# Substitutions in a nanobody against a DUF7344 protein

The target was the DUF7344 domain-containing protein from Halomicroarcula marina.

Target sequence: MTNGLSRTEQYSLLSSPERRATMHALAGRTSSVALADLAATLVEDDRWPSDDDGDRRIAATLHHIHLPKMDAVDIIDYDADANVVDPVPEAARATDSPR

Starting nanobody, numbered sequentially along the chain: QVQLVESGGGLAKPGGSLRLSCVATGTIGLILDMGWYRQAPGKDRELVAEIEADGDTKYADSVKGRFTISRDDAKNAVYLQMSDLKSEDTAVYYCNINLFVRRGGTWVGDSYWGQGTRVTVSS

Predicted structure:
């Protein structure tokens, strides 16, 4: 099973258009991303489900809802005090395969 | 690496039915959306139907009410039930799967396409 998620966890994670949009925005990144920069990326992203959300509203929603949920299942690491997302979680580094 | 195996195409009469199947195998990450596209001779490839991870569906206007897309996440499969087939449905149908995989320590979006299955509707 990818990243060790149960089927229930996968459905819960992927059922949110916001979390899907966030995964697309983080795709391919290997370095940490500030919450503000992530929100700025998403404000123009067609995948984000509300056209009228501004970057501050998106940042608040990510901070309080989506990033904690994604962190809990080890898709990313979120430092809520620093407002920084690491797209390569510590758990993934411990199990990294040869490339 | 993901491989897509399509089946269910063939010859049908107008008004008939076919069911296309597409099963993904290999190192499958997190499947986001799955879909069916078609390409008739001399035409561009067009979307037929798409189904997202939350079950939300989209259809081309030309197939609404006649085709139904569904997915089975336990089997990593997507299906297209085609009913009330018309000659203009004649095309090669392609399965498409969009997913996220962990590659080189990072998440990467990737898109996979089937080899295509021919559907021919003629009397």
């Amino acid at each position: 099973m990818t990243n060790g998620l149960s089927r229930t966890e996968q459905y819960s994670l992927l059922s949110s258009p916001e979390r899907r949009a966030t995964m697309h925005a983080l795709a391919g990144r290997t370095s940490s991303v500030a919450l503000a920069d992530l929100a700025a990326t998403l404000v123009e992203d067609d995948r984000w489900p509300s056209d009228d959300d501004g970057d501050r509203r998106i940042a608040a929603t990510l901070h309080h809802i989506h990033l904690p949920k994604m962190d809990a299942v080890d898709i990313i690491d979120y430092d809520a005090d620093a407002n920084v997302v690491d797209p390569v979680p510590e758990a993934a580094r411990a199990t990294d395969s040869p490339r | 690496q993901v491989q897509l195996v399509e089946s269910g195409g063939g010859l049908a009469k107008p008004g008939g039915s076919l069911r296309l199947s597409c099963v993904a195998t290999g190192t499958i990450g997190l499947i986001l959306d799955m879909g069916w596209y078609r390409q008739a001779p001399g035409k561009d490839r067009e979307l037929v139907a798409e189904i997202e991870a939350d079950g939300d569906t989209k259809y081309a206007d030309s197939v609404k009410g006649r085709f139904t897309i569904s997915r089975d996440d336990a089997k990593n499969a997507v299906y297209l039930q085609m009913s009330d087939l018309k000659s203009e449905d004649t095309a090669v149908y392609y399965c498409n799967i969009n997913l996220f995989v962990r590659r080189g320590g990072t998440w990467v979006g990737d898109s996979y396409w089937g080899q295509g299955t021919r559907v021919t509707v003629s009397s």

All structures and outcomes were computed, not measured, with each variant judged by a model's score for its interface.

## 1. L30F and G105D

In the starting nanobody, L30 of CDR1 rested against the target's Q10 and L14, while G105 of CDR3 only grazed target R99. Substituting phenylalanine and aspartate, respectively, was predicted to be strongly deleterious.

The model could not place this variant with confidence, so there were no new contacts to interpret. The ring may have fitted poorly, or the CDR3 loop may have missed its flexible glycine, but the effects could not be separated. The starting sequence remained the working design.

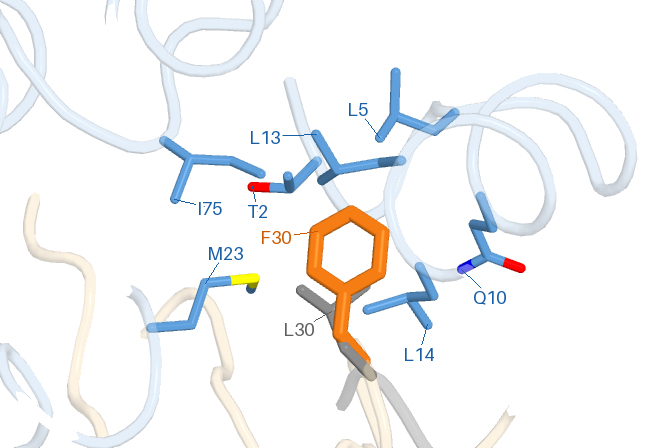
L30F near target T2, L5, Q10, L13, L14, M23 and I75, with the old side chain gray, the new one orange and target residues blue. Throughout, dashed lines are the polar contacts of just the one model drawn; the text goes by what most predictions agree on, which may be fewer bonds.

## 2. D33I

The binder's D33, in CDR1, had no consistent contact with the target. With isoleucine in its place, the variant was inferior by the score and was set aside.

No reliable binding mode emerged, and the starting contacts did not explain the loss. Possibly the aspartate supported the loop's shape or supplied a useful negative charge near the interface.

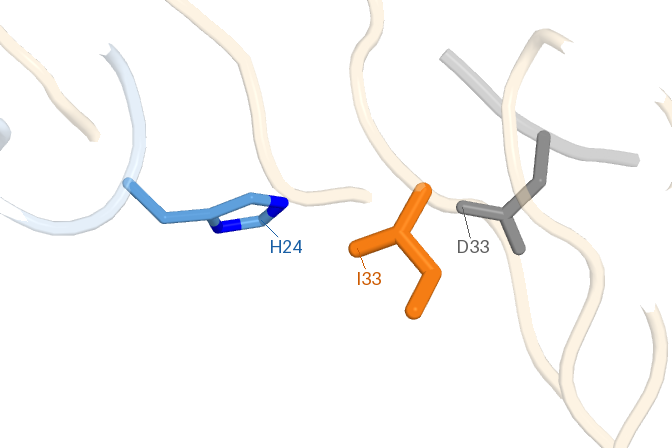
D33I shown with target H24.

## 3. L30N

The CDR1 leucine lying against target Q10 and L14 was changed to asparagine. By the model, this nanobody was far less likely to bind, and leucine stayed.

The variant's position on the target was uncertain. Asparagine is close to leucine in size but ends in a polar amide, which is costly to bury without hydrogen-bond partners. Because the substitution came alone, it suggested that position 30 needed a hydrophobic side chain.

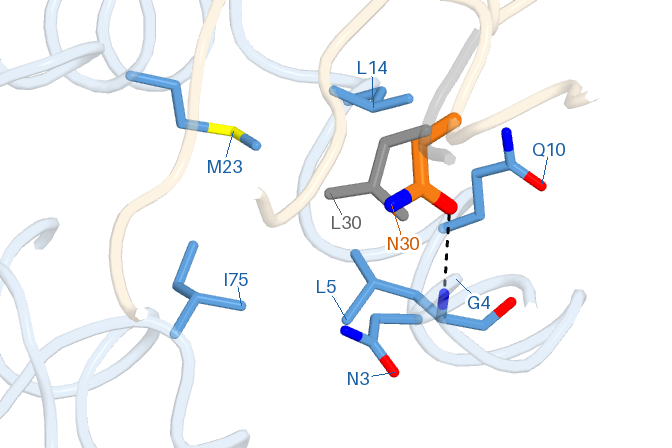
L30N with target N3, G4, L5, Q10, L14, M23 and I75.

## 4. I31L and D54E

This variant changed I31 of CDR1, which brushed target L14, to leucine, and D54 of CDR2, which lay against target R20 and formed a salt bridge with it, to glutamate. The pair was far inferior by the score and was dropped.

The model found no convincing arrangement for the complex. Both substitutions preserved chemical class, so geometry was the likely problem: altered branching at 31, a carboxylate extended by a methylene at 54, or both.

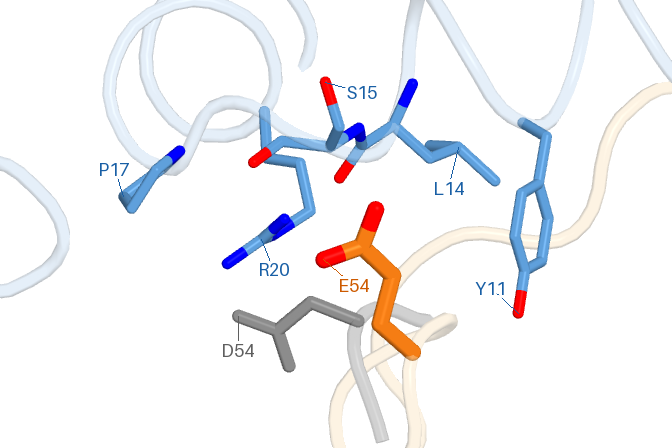
D54E alongside target Y11, L14, S15, P17 and R20.

## 5. L32D and T106V

L32 in CDR1, which leaned on target H24, became aspartate, and T106 in CDR3, which touched target V88, became valine. The combination was predicted to be beneficial, and it became the working design.

The new D32 formed a salt bridge with target R20 and a hydrogen bond to target H24, while V106 lay against the target's G28 and T30. Other contacts rearranged too. Binder D33 now paired with target R20, binder D54 moved its salt bridge from R20 to target R47, and the backbone of binder A74 hydrogen-bonded to target Y11. Binder W107 left target N3.

Neighbouring carboxylates plausibly suited the target's arginine and histidine better than a leucine had, although the valine could also have contributed.

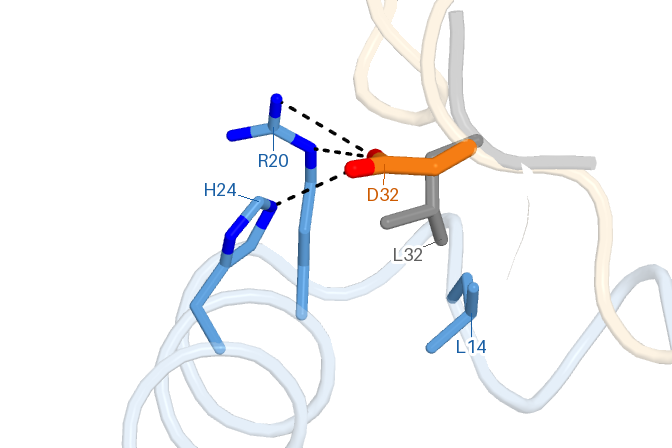
L32D with target L14, R20 and H24.

## 6. D32N and V106T

The binder's D32, partner of target R20 and H24, was exchanged for its neutral amide, and V106, against target G28 and T30, returned to threonine. The model judged this variant much less likely to bind, so D32 and V106 were retained.

N32 made only glancing contact with R20 and H24. T106 touched target G28 and hydrogen-bonded to the backbone of target R29. Binder D33 lost its salt bridge to R20, E52 its packing against that arginine, and L30 its contact with target L14. Binder D54 and W107 regained their earlier links to R20 and target N3. Removing the charge at 32 probably loosened the network around the arginine, but the reversion at 106 could have shared the blame.

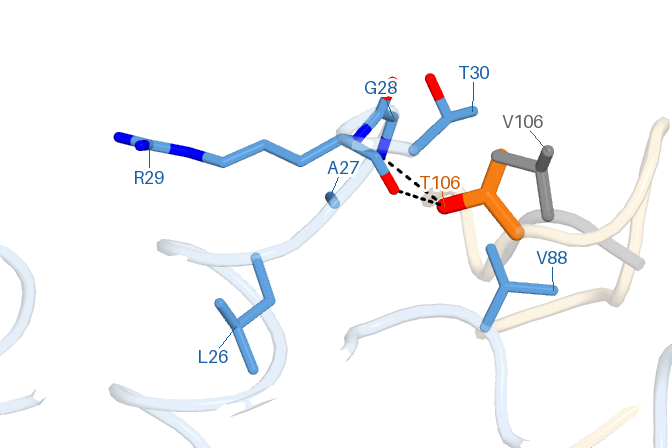
V106T beside target L26, A27, G28, R29, T30 and V88.

## 7. T27M

T27 in CDR1 had no regular partner on the target and was replaced by methionine. The substitution was predicted to be neutral and was not kept.

Methionine found no partner either, which suggested that this position lay outside the interface. The salt bridge between binder D54 and target R47 disappeared without evident cost.

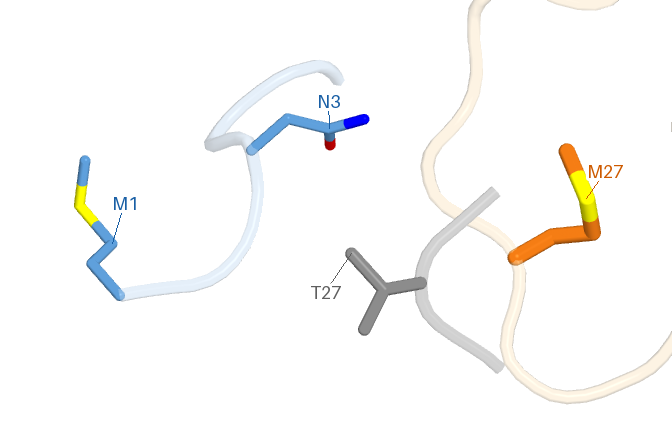
T27M shown with target M1 and N3.

## 8. G109L

G109 in CDR3, which made no lasting contact with the target, became leucine. This variant was superior by the score and took over as the working design, carrying L32D, T106V and G109L.

L109 only skimmed target H24. Meanwhile, binder E52 stopped packing against target R20, and binder D54 lost its salt bridge to target R47. These contacts did not account for the gain. Leucine allows fewer backbone conformations than glycine, so it may have steadied CDR3.

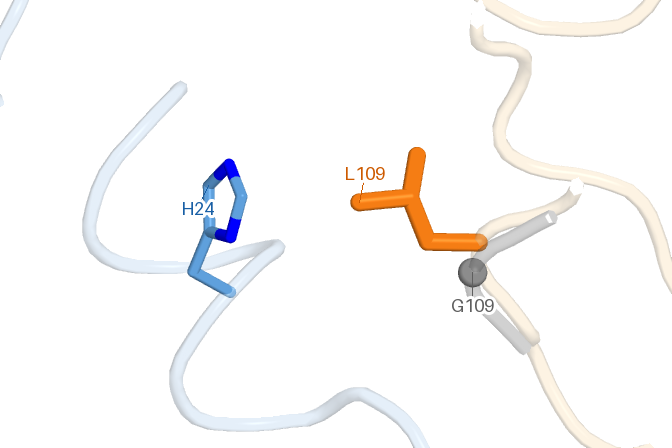
G109L shown with target H24.

## 9. D54G and V106P

By now D54 of CDR2 only grazed target L14 and S15, and V106 of CDR3 rested on target G28. With glycine at 54 and proline at 106, the nanobody was about as likely to bind, by the model, and the working design stood.

G54 stayed in the same marginal contact, P106 lay along target G28, R29 and T30, and binder N76 gained a hydrogen bond to target R7. Unless opposing effects cancelled, neither the carboxylate at 54 nor valine's exact shape at 106 was essential.

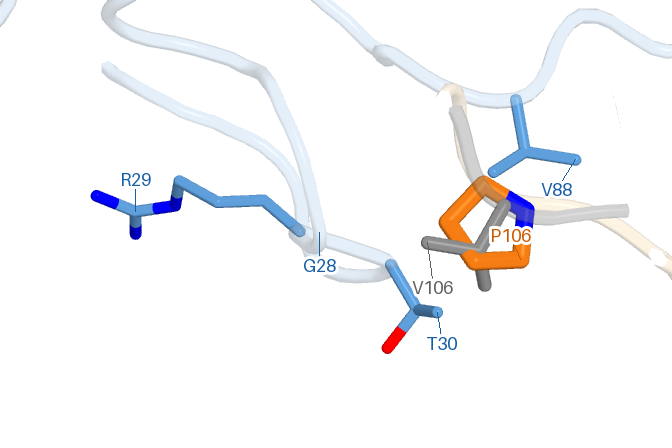
V106P with target G28, R29, T30 and V88.

## 10. L30S and D54K

In the working design, the binder's L30 sat among target L13, L14, M23 and I75. It was changed to serine, while D54, at the edge of target L14 and S15, became lysine. The predicted effect was strongly deleterious, and neither substitution was adopted.

The model gave no dependable placement. A small polar serine would have left the hydrophobic patch poorly covered, in line with the asparagine result. The lysine might also have been unwelcome near target R20.

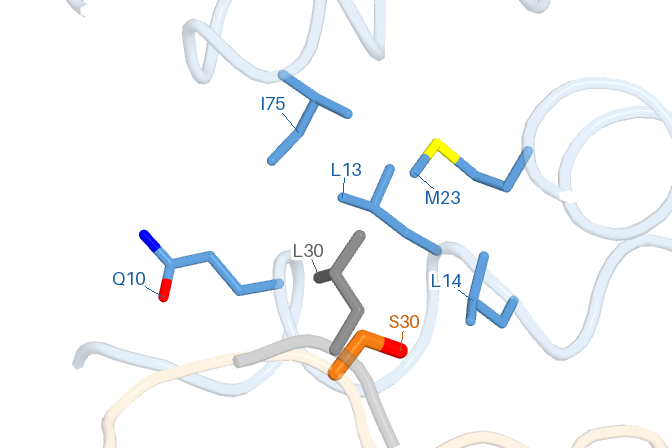
L30S, with the variant overlaid on the earlier design's pose, among target Q10, L13, L14, M23 and I75.

## 11. L30S and A53S

Serine again replaced the binder's L30, which contacted target L13, L14, M23 and I75. Another serine replaced A53 of CDR2, which sat against target L14. By the score, the result was far inferior to the working design, which was retained.

The complex was too uncertain to show new contacts. Both substitutions put hydroxyls where aliphatic groups had met target L14. Although L30S was never tested alone, its presence in two heavy losses pointed to the missing leucine as a common cause.

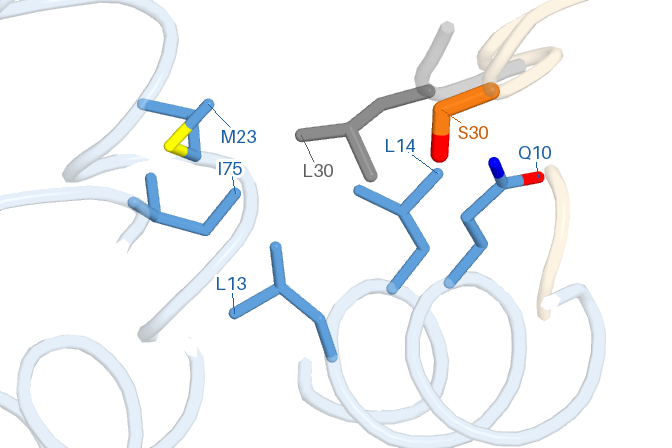
L30S with target Q10, L13, L14, M23 and I75.

## 12. I28M

Methionine was substituted for I28, a CDR1 residue with no persistent target contact at this stage. The variant was level with the working design by the score and was not carried forward.

M28 did not engage the target either. A longer, more flexible hydrophobic chain apparently had little to gain there.

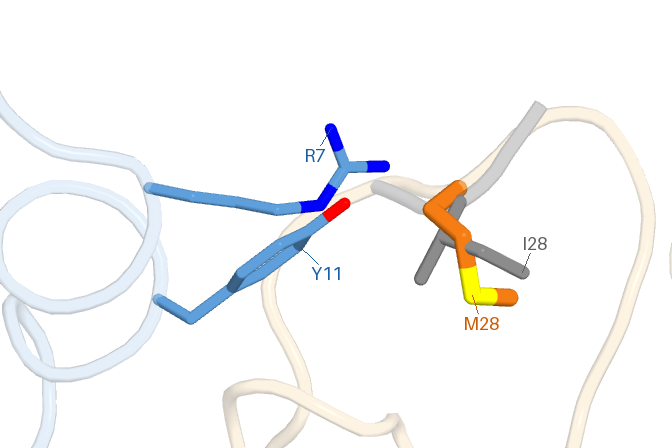
I28M shown with target R7 and Y11.

## 13. D32W

The binder's D32, with its salt bridge to target R20 and hydrogen bond to target H24, became tryptophan. The model rated the variant far less likely to bind, and aspartate was kept.

W32 lay against both target residues, but the polar bonds were gone, as was the salt bridge from binder D33 to R20. A new backbone hydrogen bond from binder D73 to target R7 did not compensate. This single substitution showed that position 32 mattered in the model. Together with the leucine and asparagine versions, it suggested that the site rewarded negative charge more than bulk or polarity alone.

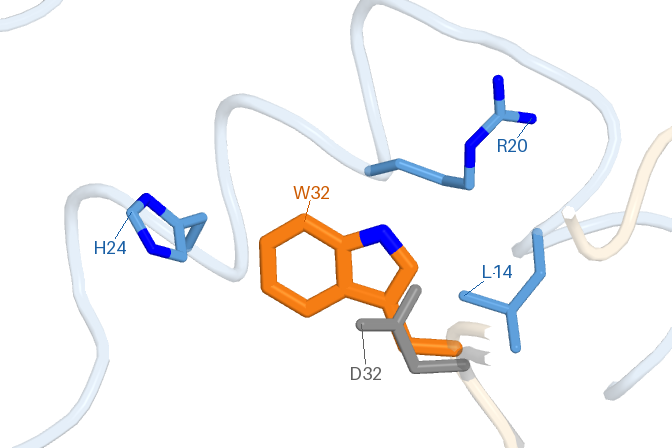
D32W with target L14, R20 and H24.

## 14. L30F and L109M

Phenylalanine replaced the binder's L30, nestled against target L13, L14, M23 and I75, and methionine replaced L109, which brushed target H24. The pair was predicted to be deleterious and was discarded.

Unlike the earlier F30 variant, this one had an interpretable complex. F30 kept L13, L14 and I75 but lost M23, and M109 still only brushed H24. Binder D32 and E52 gained packing against target R20, and binder D54 against target P17. The flat ring probably matched the patch less well than branched leucine, though a cost from M109 could not be excluded.

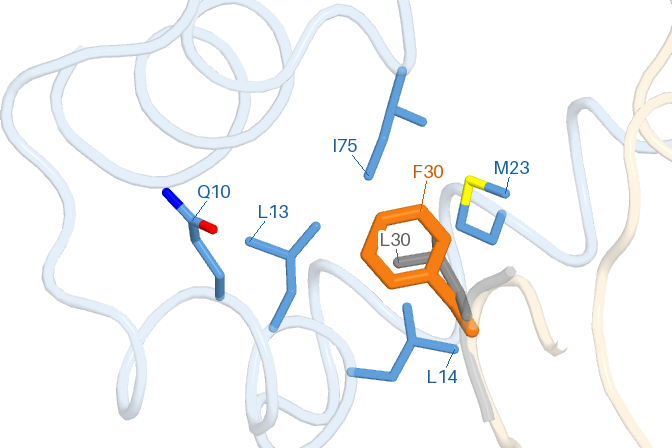
L30F among target Q10, L13, L14, M23 and I75.

## 15. A53P and D54N

In CDR2, A53 rested on target L14, and D54 lightly touched target L14 and S15. They became proline and asparagine. By the model, this variant was more likely to bind, and both substitutions entered the working design.

P53 kept the L14 contact and also reached target R20, while N54 settled against S15. Proline may have added nonpolar surface and stiffened the loop, and a neutral amide may have been easier than a carboxylate to bring against the target. Neither could be credited separately.

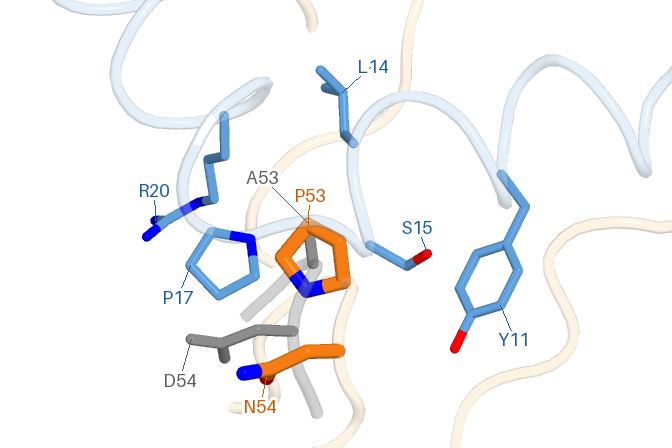
A53P and D54N with target Y11, L14, S15, P17 and R20.

## 16. L99I and R102L

In CDR3, L99 had no stable target contact, whereas R102 hydrogen-bonded to the backbone of target D74 and I75 and lay across target P89 and A92. Changing them to isoleucine and leucine was predicted to be neutral, leaving the working design as it was.

I99 remained out of contact, and L102 merely grazed A92. The contacts did not explain why losing the arginine cost so little. Its hydrogen bonds may have done little more than replace bonds to water.

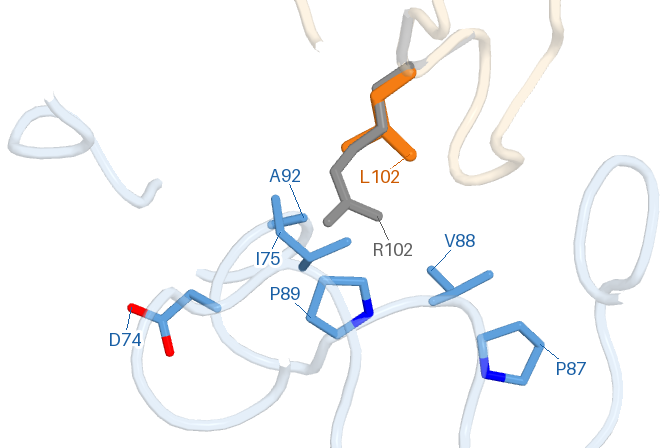
R102L beside target D74, I75, P87, V88, P89 and A92.

## 17. I28F

In the current working design, I28 of CDR1 leaned against target R7. With phenylalanine there, the nanobody was neither superior nor inferior by the score, and isoleucine stayed.

Aromatic rings can stack on arginine, but F28 made no sustained target contact. The isoleucine's contact with R7 therefore seemed to be worth little.

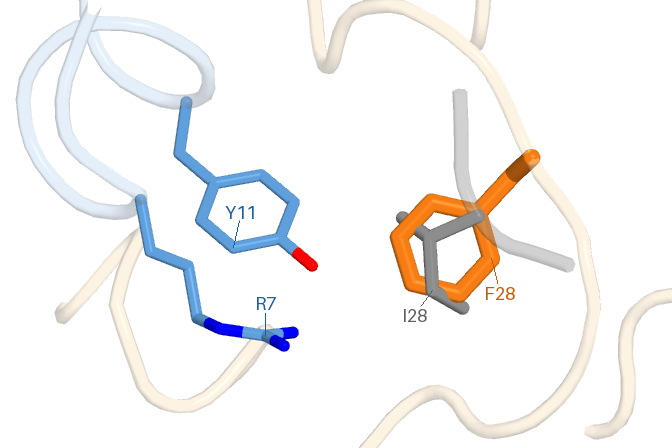
I28F shown with target R7 and Y11.

## 18. I28Y

The same binder isoleucine, next to target R7, was changed to tyrosine. The model found this variant about equally likely to bind, and it was not adopted.

Y28 had no regular partner on the target. Its hydroxyl offered a hydrogen bond that phenylalanine could not, but apparently nothing was placed to use it.

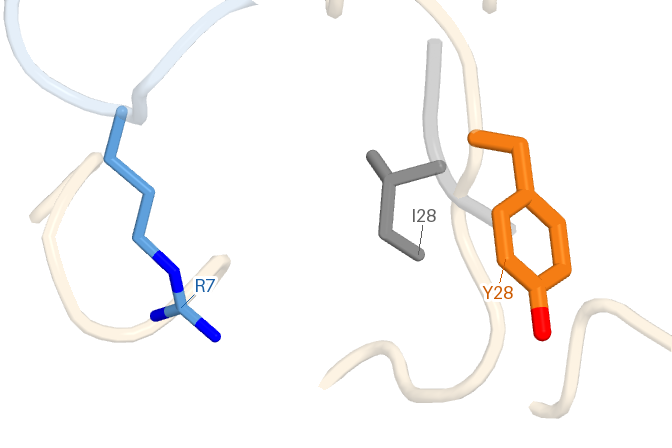
I28Y shown with target R7.

## 19. I28L and G55K

Leucine replaced the binder's I28, which touched target R7, and lysine replaced G55 of CDR2, which had no consistent contact. The pair was predicted to be neutral, and the working design was unchanged.

Neither new side chain engaged the target in a lasting way. Both probably lay at the margin of the interface, with room to vary.

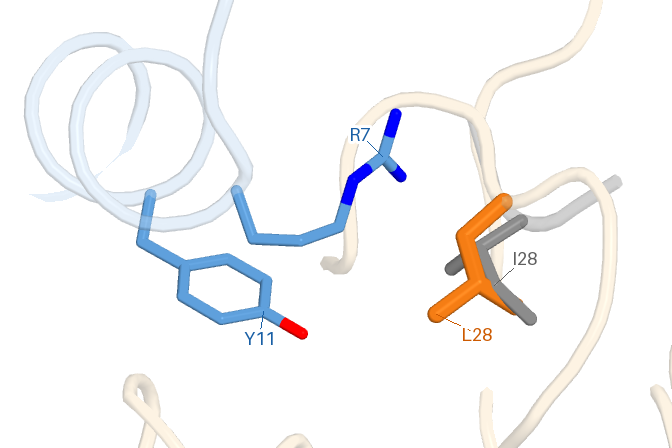
I28L shown with target R7 and Y11.

## The final design and what the target favored

The best design was variant 15, carrying L32D, A53P, D54N, T106V and G109L. It was far superior to the starting nanobody by the score, although the model had only moderate confidence in its interface.

Final sequence: QVQLVESGGGLAKPGGSLRLSCVATGTIGLIDDMGWYRQAPGKDRELVAEIEPNGDTKYADSVKGRFTISRDDAKNAVYLQMSDLKSEDTAVYYCNINLFVRRGGVWVLDSYWGQGTRVTVSS

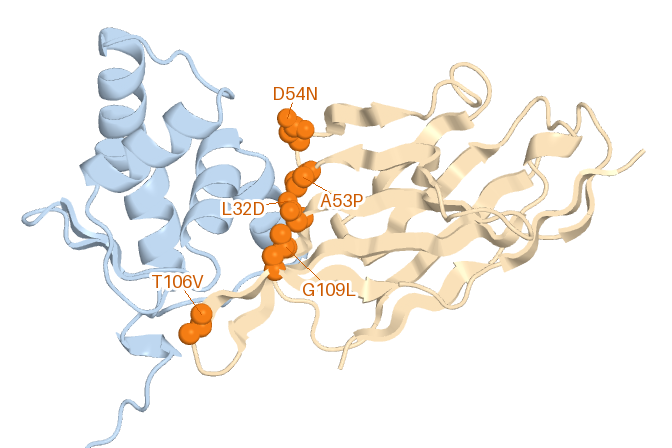
The whole final complex, with the target pale blue, the binder pale orange and side chains that differ from the start as orange spheres.

The predictions favored a CDR1 that met two neighbouring surfaces with different chemistry. Leucine at binder position 30 covered the hydrophobic patch around target L13, L14 and I75. Aspartate at 32 engaged target R20 and H24, with binder D33 and E52 adding salt bridges to the same arginine. In CDR2, the favored pair was proline at 53 and asparagine at 54, against target L14, S15 and R20.

In CDR3, leucine was preferred to glycine at 109, perhaps for loop stability, and a compact nonpolar residue at 106 appeared to suit the loop around target G28. Binder F100 lay against target L14, M23 and H24, and binder W107 against target M23 and I75 with hydrogen bonds to the target backbone, but neither was varied. Binder positions 27, 28, 55, 99 and 102 tolerated the substitutions tried without benefit.

The predictions argued against polar or aromatic residues at binder position 30, against removing the negative charge at 32 or 33, and against assuming that a conservative pair such as I31L and D54E would be harmless. Above all, they favored a branched aliphatic side chain on the target's hydrophobic patch and carboxylates gathered around its R20.